An exposed tryptophan, on a loop just ahead of the active-site cysteines, was the landmark of the thioredoxin surface addressed here by an antibody Fv. All structures and all verdicts on binding were computed rather than measured.

Thioredoxin: MPILQVVDSSFEAEVIKSDRIVLVDFWAHWCGPCRMIAPVVNEIANEYQNVIKVVKVDTDSNPAIAAEYGIRSIPTIMIFKNGTRVDTVIGAVPKSTLINTLDKYL

Starting Fv: VH: EVQLVQSGAEVKKPGASVKVSCKASGYTFTTDYMHWVRQAPGQGLEWIGGIFAVDGATFYRRKFQGRVTMTADTSTSTVYMELSSLRSEDTAVYYCARESFESLGAFSYWGQGTLVTVSS VL: DVQVTQSPSSLSASVGDRVTITCRSSQSLLDSLNKNALSWYLHKPGKAPQLLIYEISKRASGVPDRFSGSGSGTDFTLTISSLQPEDFATYYCQQFYRSTLTFGQGTKVEIK

Numbering runs sequentially along each chain; antibody residues are marked heavy or light, and unmarked residues belong to thioredoxin. In the starting model that tryptophan, Trp30, lay against heavy Leu104 and light Asn34, Lys35 and Phe96. Heavy CDR-H1 and CDR-H3 met the neighbouring His29 and the helical Arg35, while CDR-H2 reached across the strand residues Trp27 and Lys56 to Ile3.

## Round 1: heavy 33 and light 34

With heavy Tyr33Phe + light Asn34Pro, the modelled interface improved greatly, and the pair became the current lead. Losing its hydroxyl, heavy 33 gave up a hydrogen bond to the His29 backbone but added Trp27 to its packing partners, His29 and Arg35. Light Pro34 stayed on Trp30 without the asparagine's bond to Asp60, and light Leu33 replaced light Lys35 against Trp30. A nonpolar ring may suit the space beside Trp27, although neither change was tested alone.

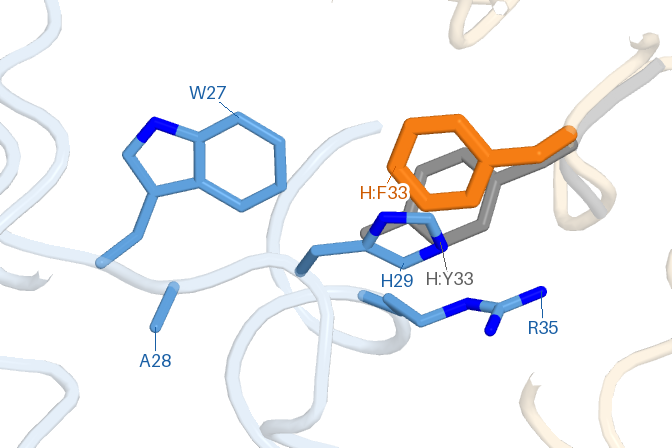
Heavy Tyr33Phe beside Trp27, His29 and Arg35, with the old side chain gray, the new one orange and target residues blue. Here and below, any dashes link polar atoms that lie close in one sampled model; the description keeps to bonds found in a majority of the models.

## Round 2: heavy 57

Heavy Ala57Phe was predicted to diminish binding and was dropped. The ring kept alanine's contacts with Gln5 and Trp27 and extended to Lys56 and Asp58. Hydrophobic bulk was perhaps a poor match for those charged neighbours.

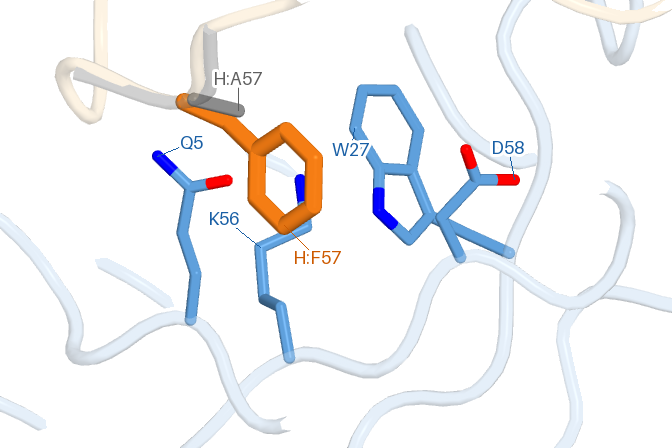
Heavy Ala57Phe among Gln5, Trp27, Lys56 and Asp58.

## Round 3: heavy 33 and 101

Heavy Phe33Gln + heavy Phe101Leu left predicted binding about level, so the current lead stood. Glutamine exchanged the Trp27 contact for hydrogen bonds to Arg35 and the His29 backbone, while leucine held Gly32 and Arg35 but not Met36. Heavy Glu99 lost its bond to His29, and light Ser99 gained bonds to His29 and Asp60. Gains and losses may have cancelled.

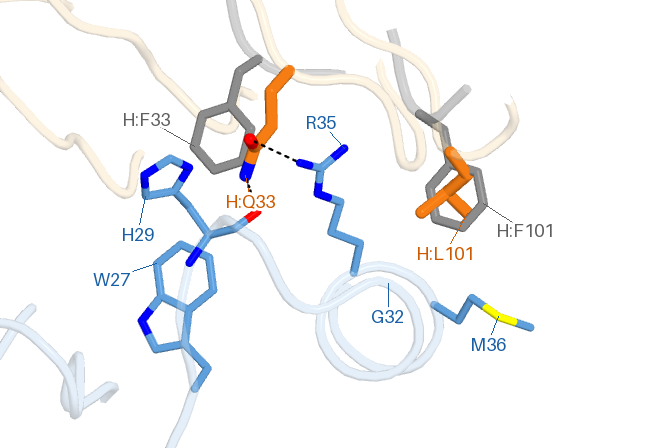
Heavy Phe33Gln + heavy Phe101Leu with Trp27, His29, Gly32, Arg35 and Met36.

## Round 4: heavy 33 and 57

The modelled interface deteriorated sharply under heavy Phe33His + heavy Ala57Ser. Histidine formed hydrogen bonds to His29 and Arg35 but left Trp27, and serine touched the same residues as alanine. Heavy Glu99 again lost its His29 bond, and packing lapsed between heavy Val54 and Pro39 and between heavy Asp55 and Ile3. The new polar contacts apparently could not offset a looser CDR-H2.

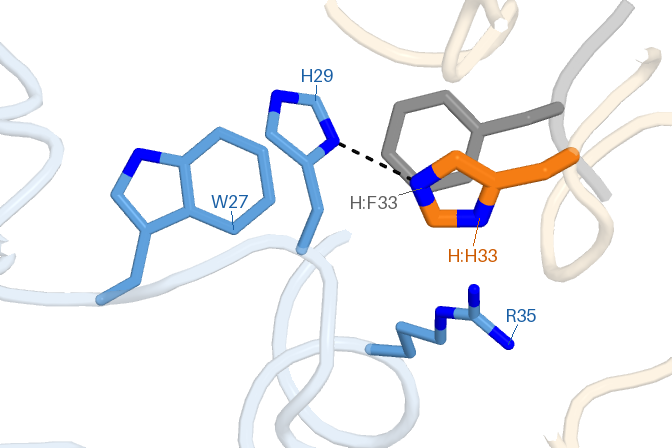
Heavy Phe33His next to Trp27, His29 and Arg35.

## Round 5: heavy 101

On its own, heavy Phe101Leu was expected to enhance affinity, and it was carried forward. Leucine retained Gly32 and Arg35 while releasing Met36, and heavy Glu99 gained a backbone hydrogen bond to Arg35. The smaller side chain may have settled more easily against the helix. The result also suggested that heavy Gln33 had cancelled this benefit in round 3.

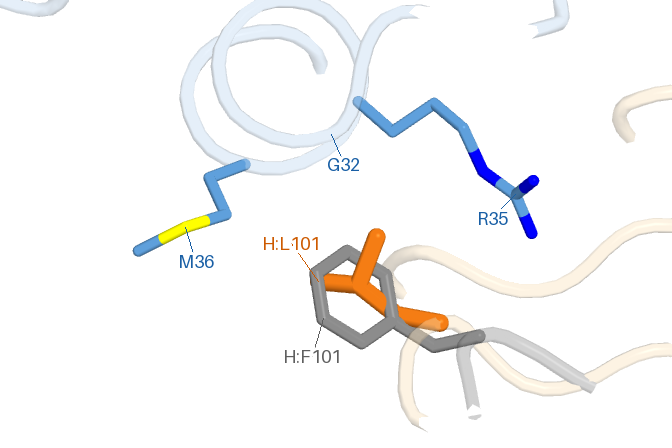
Heavy Phe101Leu against Gly32, Arg35 and Met36.

## Round 6: heavy 33, 99 and 100

Heavy Phe33Met + heavy Glu99Asp + heavy Ser100Thr made little difference to the modelled interface and was not retained. Methionine contacted His29 and Arg35 but missed Trp27. Aspartate preserved the Arg35 salt bridge without glutamate's hydrogen bonds, and threonine lost serine's faint contact with Arg35. A new bond from light Ser99 to Asp60 may have compensated in part.

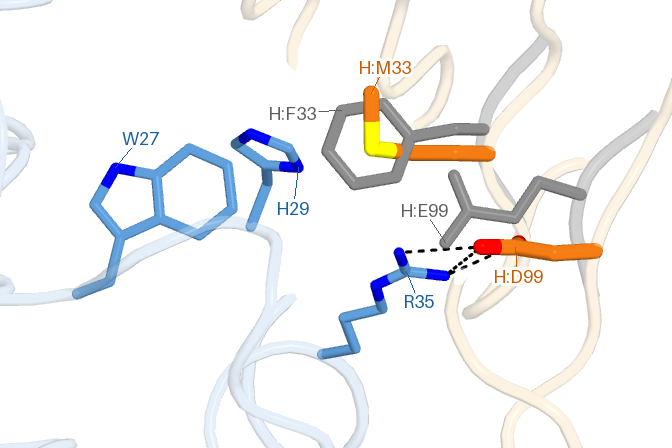
Heavy Phe33Met + heavy Glu99Asp near Trp27, His29 and Arg35.

## Round 7: heavy 100, light 34 and 98

Heavy Ser100Lys + light Pro34Ser + light Arg98Thr was predicted to boost binding, and all three changes entered the current lead. Lysine only grazed Arg35, as serine had, and light Ser34 stayed against Trp30. Light Thr98 replaced a salt bridge to Asp60 with simple packing. Heavy Glu99 lost its backbone bond to Arg35 but now rested on His29, and heavy Leu104 on Trp30. A closer fit around this target loop was a plausible cause, though no single change could be credited.

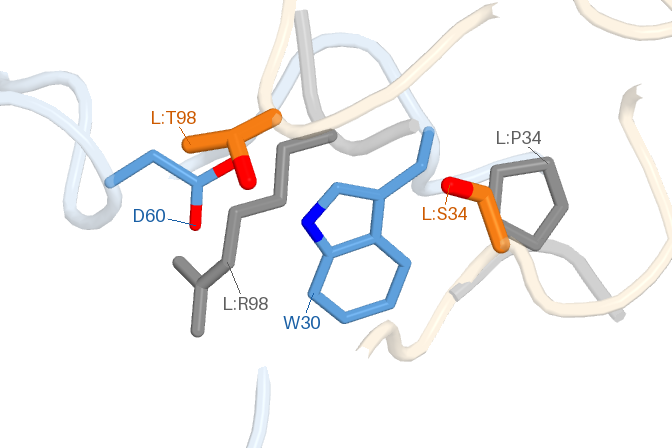
Light Arg98Thr + light Pro34Ser with Trp30 and Asp60.

## Round 8: heavy 33 and 59

Heavy Phe33Asn + heavy Phe59Arg was expected to reduce affinity severely. Both rings had lain against Trp27 and His29, with heavy Phe59 also reaching Asp58. The variant could not be placed reliably, so its contacts were unknown, but the loss of aromatic cover over Trp27 was a reasonable suspect.

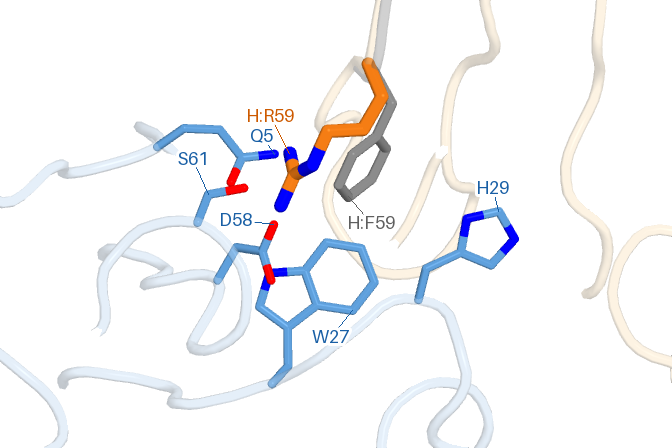
Heavy Phe59Arg, laid onto the earlier design's pose, near Trp27, His29 and Asp58.

## Round 9: heavy 99

After heavy Glu99Gln, the modelled interface deteriorated markedly. Glutamate had hydrogen-bonded to His29 and formed a salt bridge with Arg35; glutamine made no lasting contact, and the antibody adopted a different pose. Because the two side chains are nearly the same size, the negative charge was probably what mattered.

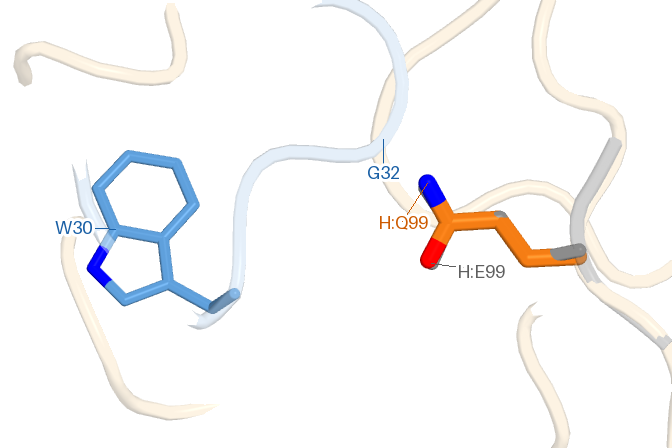
Heavy Glu99Gln near Trp30 and Gly32, with the old binder laid onto the new pose.

## Round 10: heavy 99 and 101

Heavy Glu99Asp + heavy Leu101Phe was predicted to diminish binding greatly. The shorter acid kept the Arg35 salt bridge but no longer reached His29, while phenylalanine touched Gly32 and Met36 without leucine's contact to Arg35. Heavy Ala57 also parted from Gln5. Aspartate had been tolerated in round 6, so the cost may have come from the returning ring or from the combination.

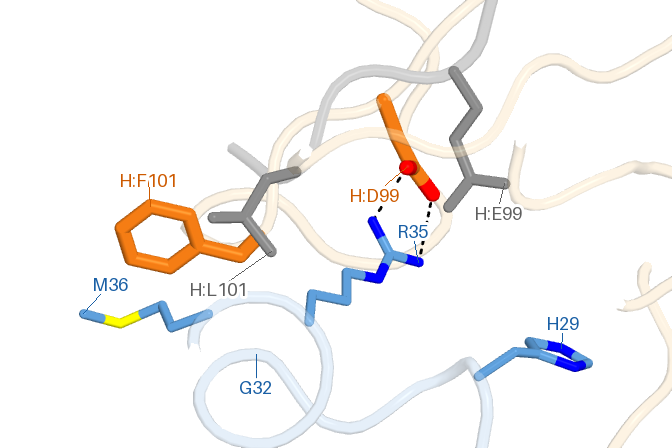
Heavy Leu101Phe + heavy Glu99Asp beside His29, Gly32, Arg35 and Met36.

## Round 11: heavy 32

For heavy Asp32Trp, a large reduction in affinity was expected. The aspartate had only brushed Arg35, and the variant had no dependable pose, so direct contacts did not explain the size of the loss. A bulky indole might have distorted CDR-H1, or the charge near Arg35 might have been missed.

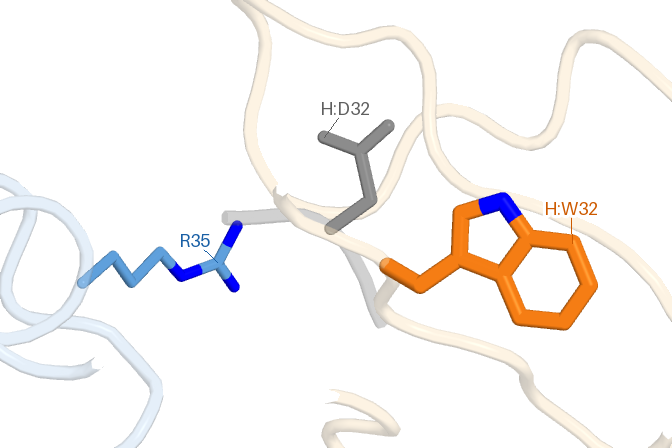
Heavy Asp32Trp alongside Arg35.

## Round 12: heavy 33 and 35, light 96

Heavy Phe33Asp + heavy His35Tyr + light Phe96Met caused the modelled interface to deteriorate severely, leaving its geometry uncertain. Previously, heavy Phe33 had spanned Trp27, His29 and Arg35, heavy His35 had skimmed His29, and light Phe96 had covered His29 and Trp30. Altering all three probably dismantled the aromatic pocket around His29.

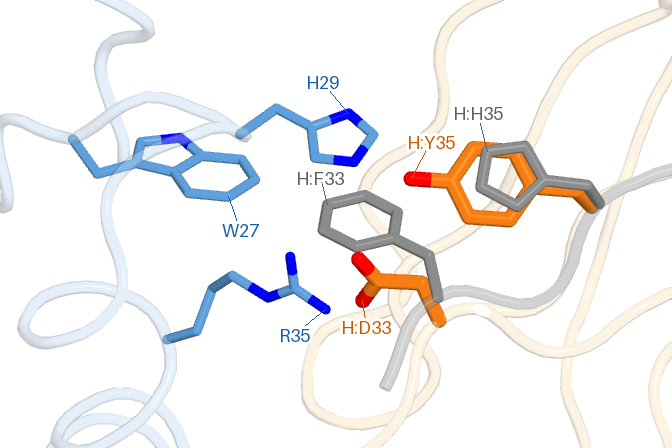
Heavy Phe33Asp + heavy His35Tyr, laid onto the earlier design's pose, with Trp27, His29 and Arg35.

## Round 13: heavy 33, 58 and 104

Predicted binding diminished steeply with heavy Phe33Trp + heavy Thr58Leu + heavy Leu104Gly, and no trustworthy pose emerged. Tryptophan may have been too large for phenylalanine's place between Trp27 and Arg35, while glycine removed a side chain that had leaned on Trp30. Heavy Thr58 had scarcely reached Gln5, and its share in the loss was unclear.

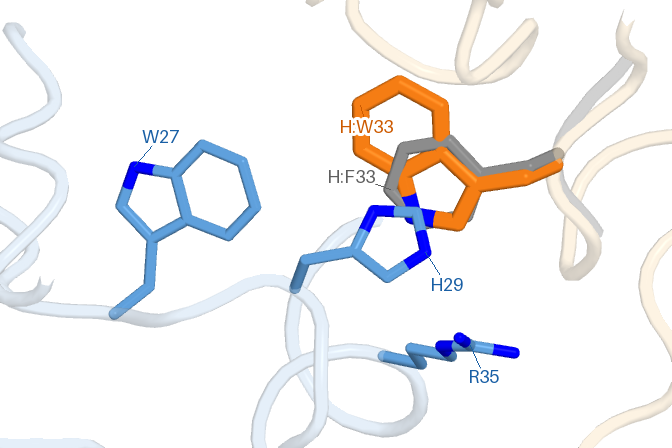
Heavy Phe33Trp among Trp27, His29 and Arg35.

## Round 14: heavy 57 and 104, light 99

Heavy Ala57Ile + heavy Leu104Pro + light Ser99Trp was expected to reduce affinity drastically. The new contacts could not be assigned with confidence. Larger residues may have caused crowding where alanine had met Gln5 and Trp27 and where serine had lightly touched His29 and Asp58. Proline could also have reshaped CDR-H3 where leucine had met Trp30.

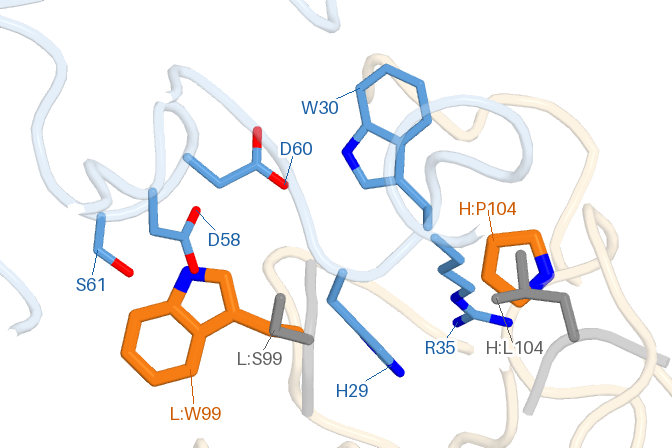
Light Ser99Trp + heavy Leu104Pro near His29, Trp30, Arg35, Asp58 and Asp60.

## Round 15: heavy 59

With heavy Phe59Tyr, the modelled interface deteriorated. The ring remained on Trp27 and Asp58 and gained a hydrogen bond to Asp58, but lost His29. That bond seemingly failed to repay the lost packing and the cost of removing water from a hydroxyl.

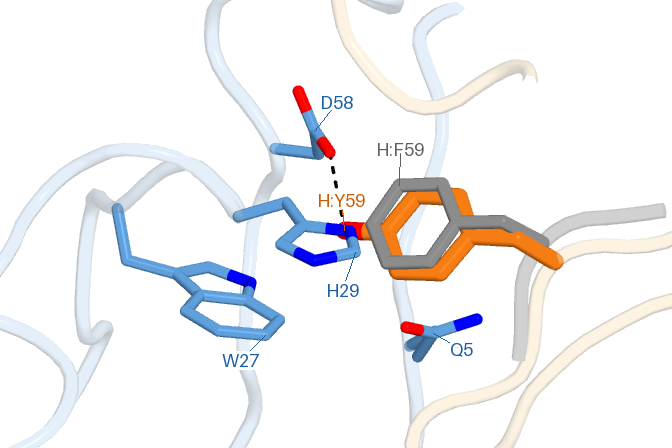
Heavy Phe59Tyr with Gln5, Trp27, His29 and Asp58.

## Round 16: heavy 33 and light 99

Heavy Phe33Asn + light Ser99Tyr was predicted to diminish binding sharply and gave no reliable placement. Asparagine removed the ring that had bridged Trp27, His29 and Arg35, and tyrosine added bulk where serine had hardly met His29 and Asp58. Either change could have been responsible.

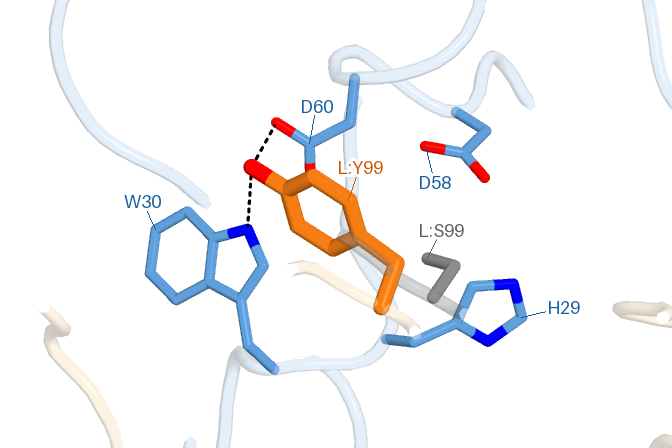
Light Ser99Tyr beside His29, Trp30, Asp58 and Asp60.

## The resulting design

The round 7 design ranked best overall, far above the start, and its predicted interface was confident. Relative to the start it carried heavy Tyr33Phe + heavy Ser100Lys + heavy Phe101Leu + light Asn34Ser + light Arg98Thr.

Final Fv: VH: EVQLVQSGAEVKKPGASVKVSCKASGYTFTTDFMHWVRQAPGQGLEWIGGIFAVDGATFYRRKFQGRVTMTADTSTSTVYMELSSLRSEDTAVYYCAREKLESLGAFSYWGQGTLVTVSS VL: DVQVTQSPSSLSASVGDRVTITCRSSQSLLDSLSKNALSWYLHKPGKAPQLLIYEISKRASGVPDRFSGSGSGTDFTLTISSLQPEDFATYYCQQFYTSTLTFGQGTKVEIK

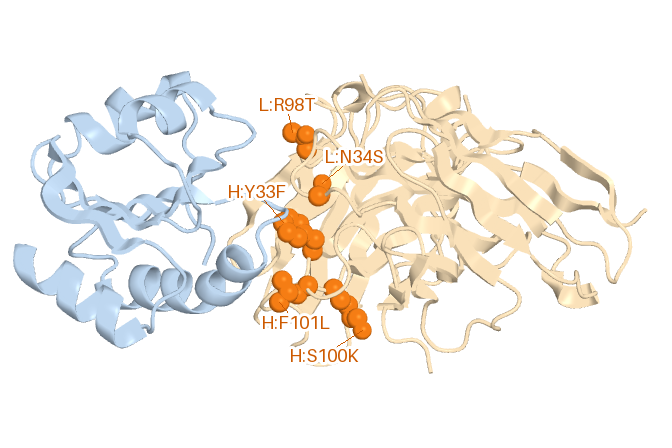
The whole final complex, with thioredoxin pale blue, the antibody pale orange and side chains that differ from the start as orange spheres.

The predictions favored nonpolar cover for Trp27, His29 and Trp30, supplied by phenylalanines at heavy 33, heavy 59 and light 96 and by leucine at heavy 104. At Arg35 they favored an acid at heavy 99, where glutamate also reached His29, and leucine over phenylalanine at heavy 101. Heavy Asp55 held the edge of the site through Ile3 and Lys56, although it was never varied.

They disfavored neutralising heavy 99, adding a hydroxyl at heavy 59 and placing large rings at heavy 32 or 57. On the weaker evidence of combined changes, they also argued against bulk at light 99 and against histidine, asparagine, aspartate or tryptophan at heavy 33. On this surface, close packing around a preserved salt bridge generally did more for predicted binding than extra hydrogen bonds.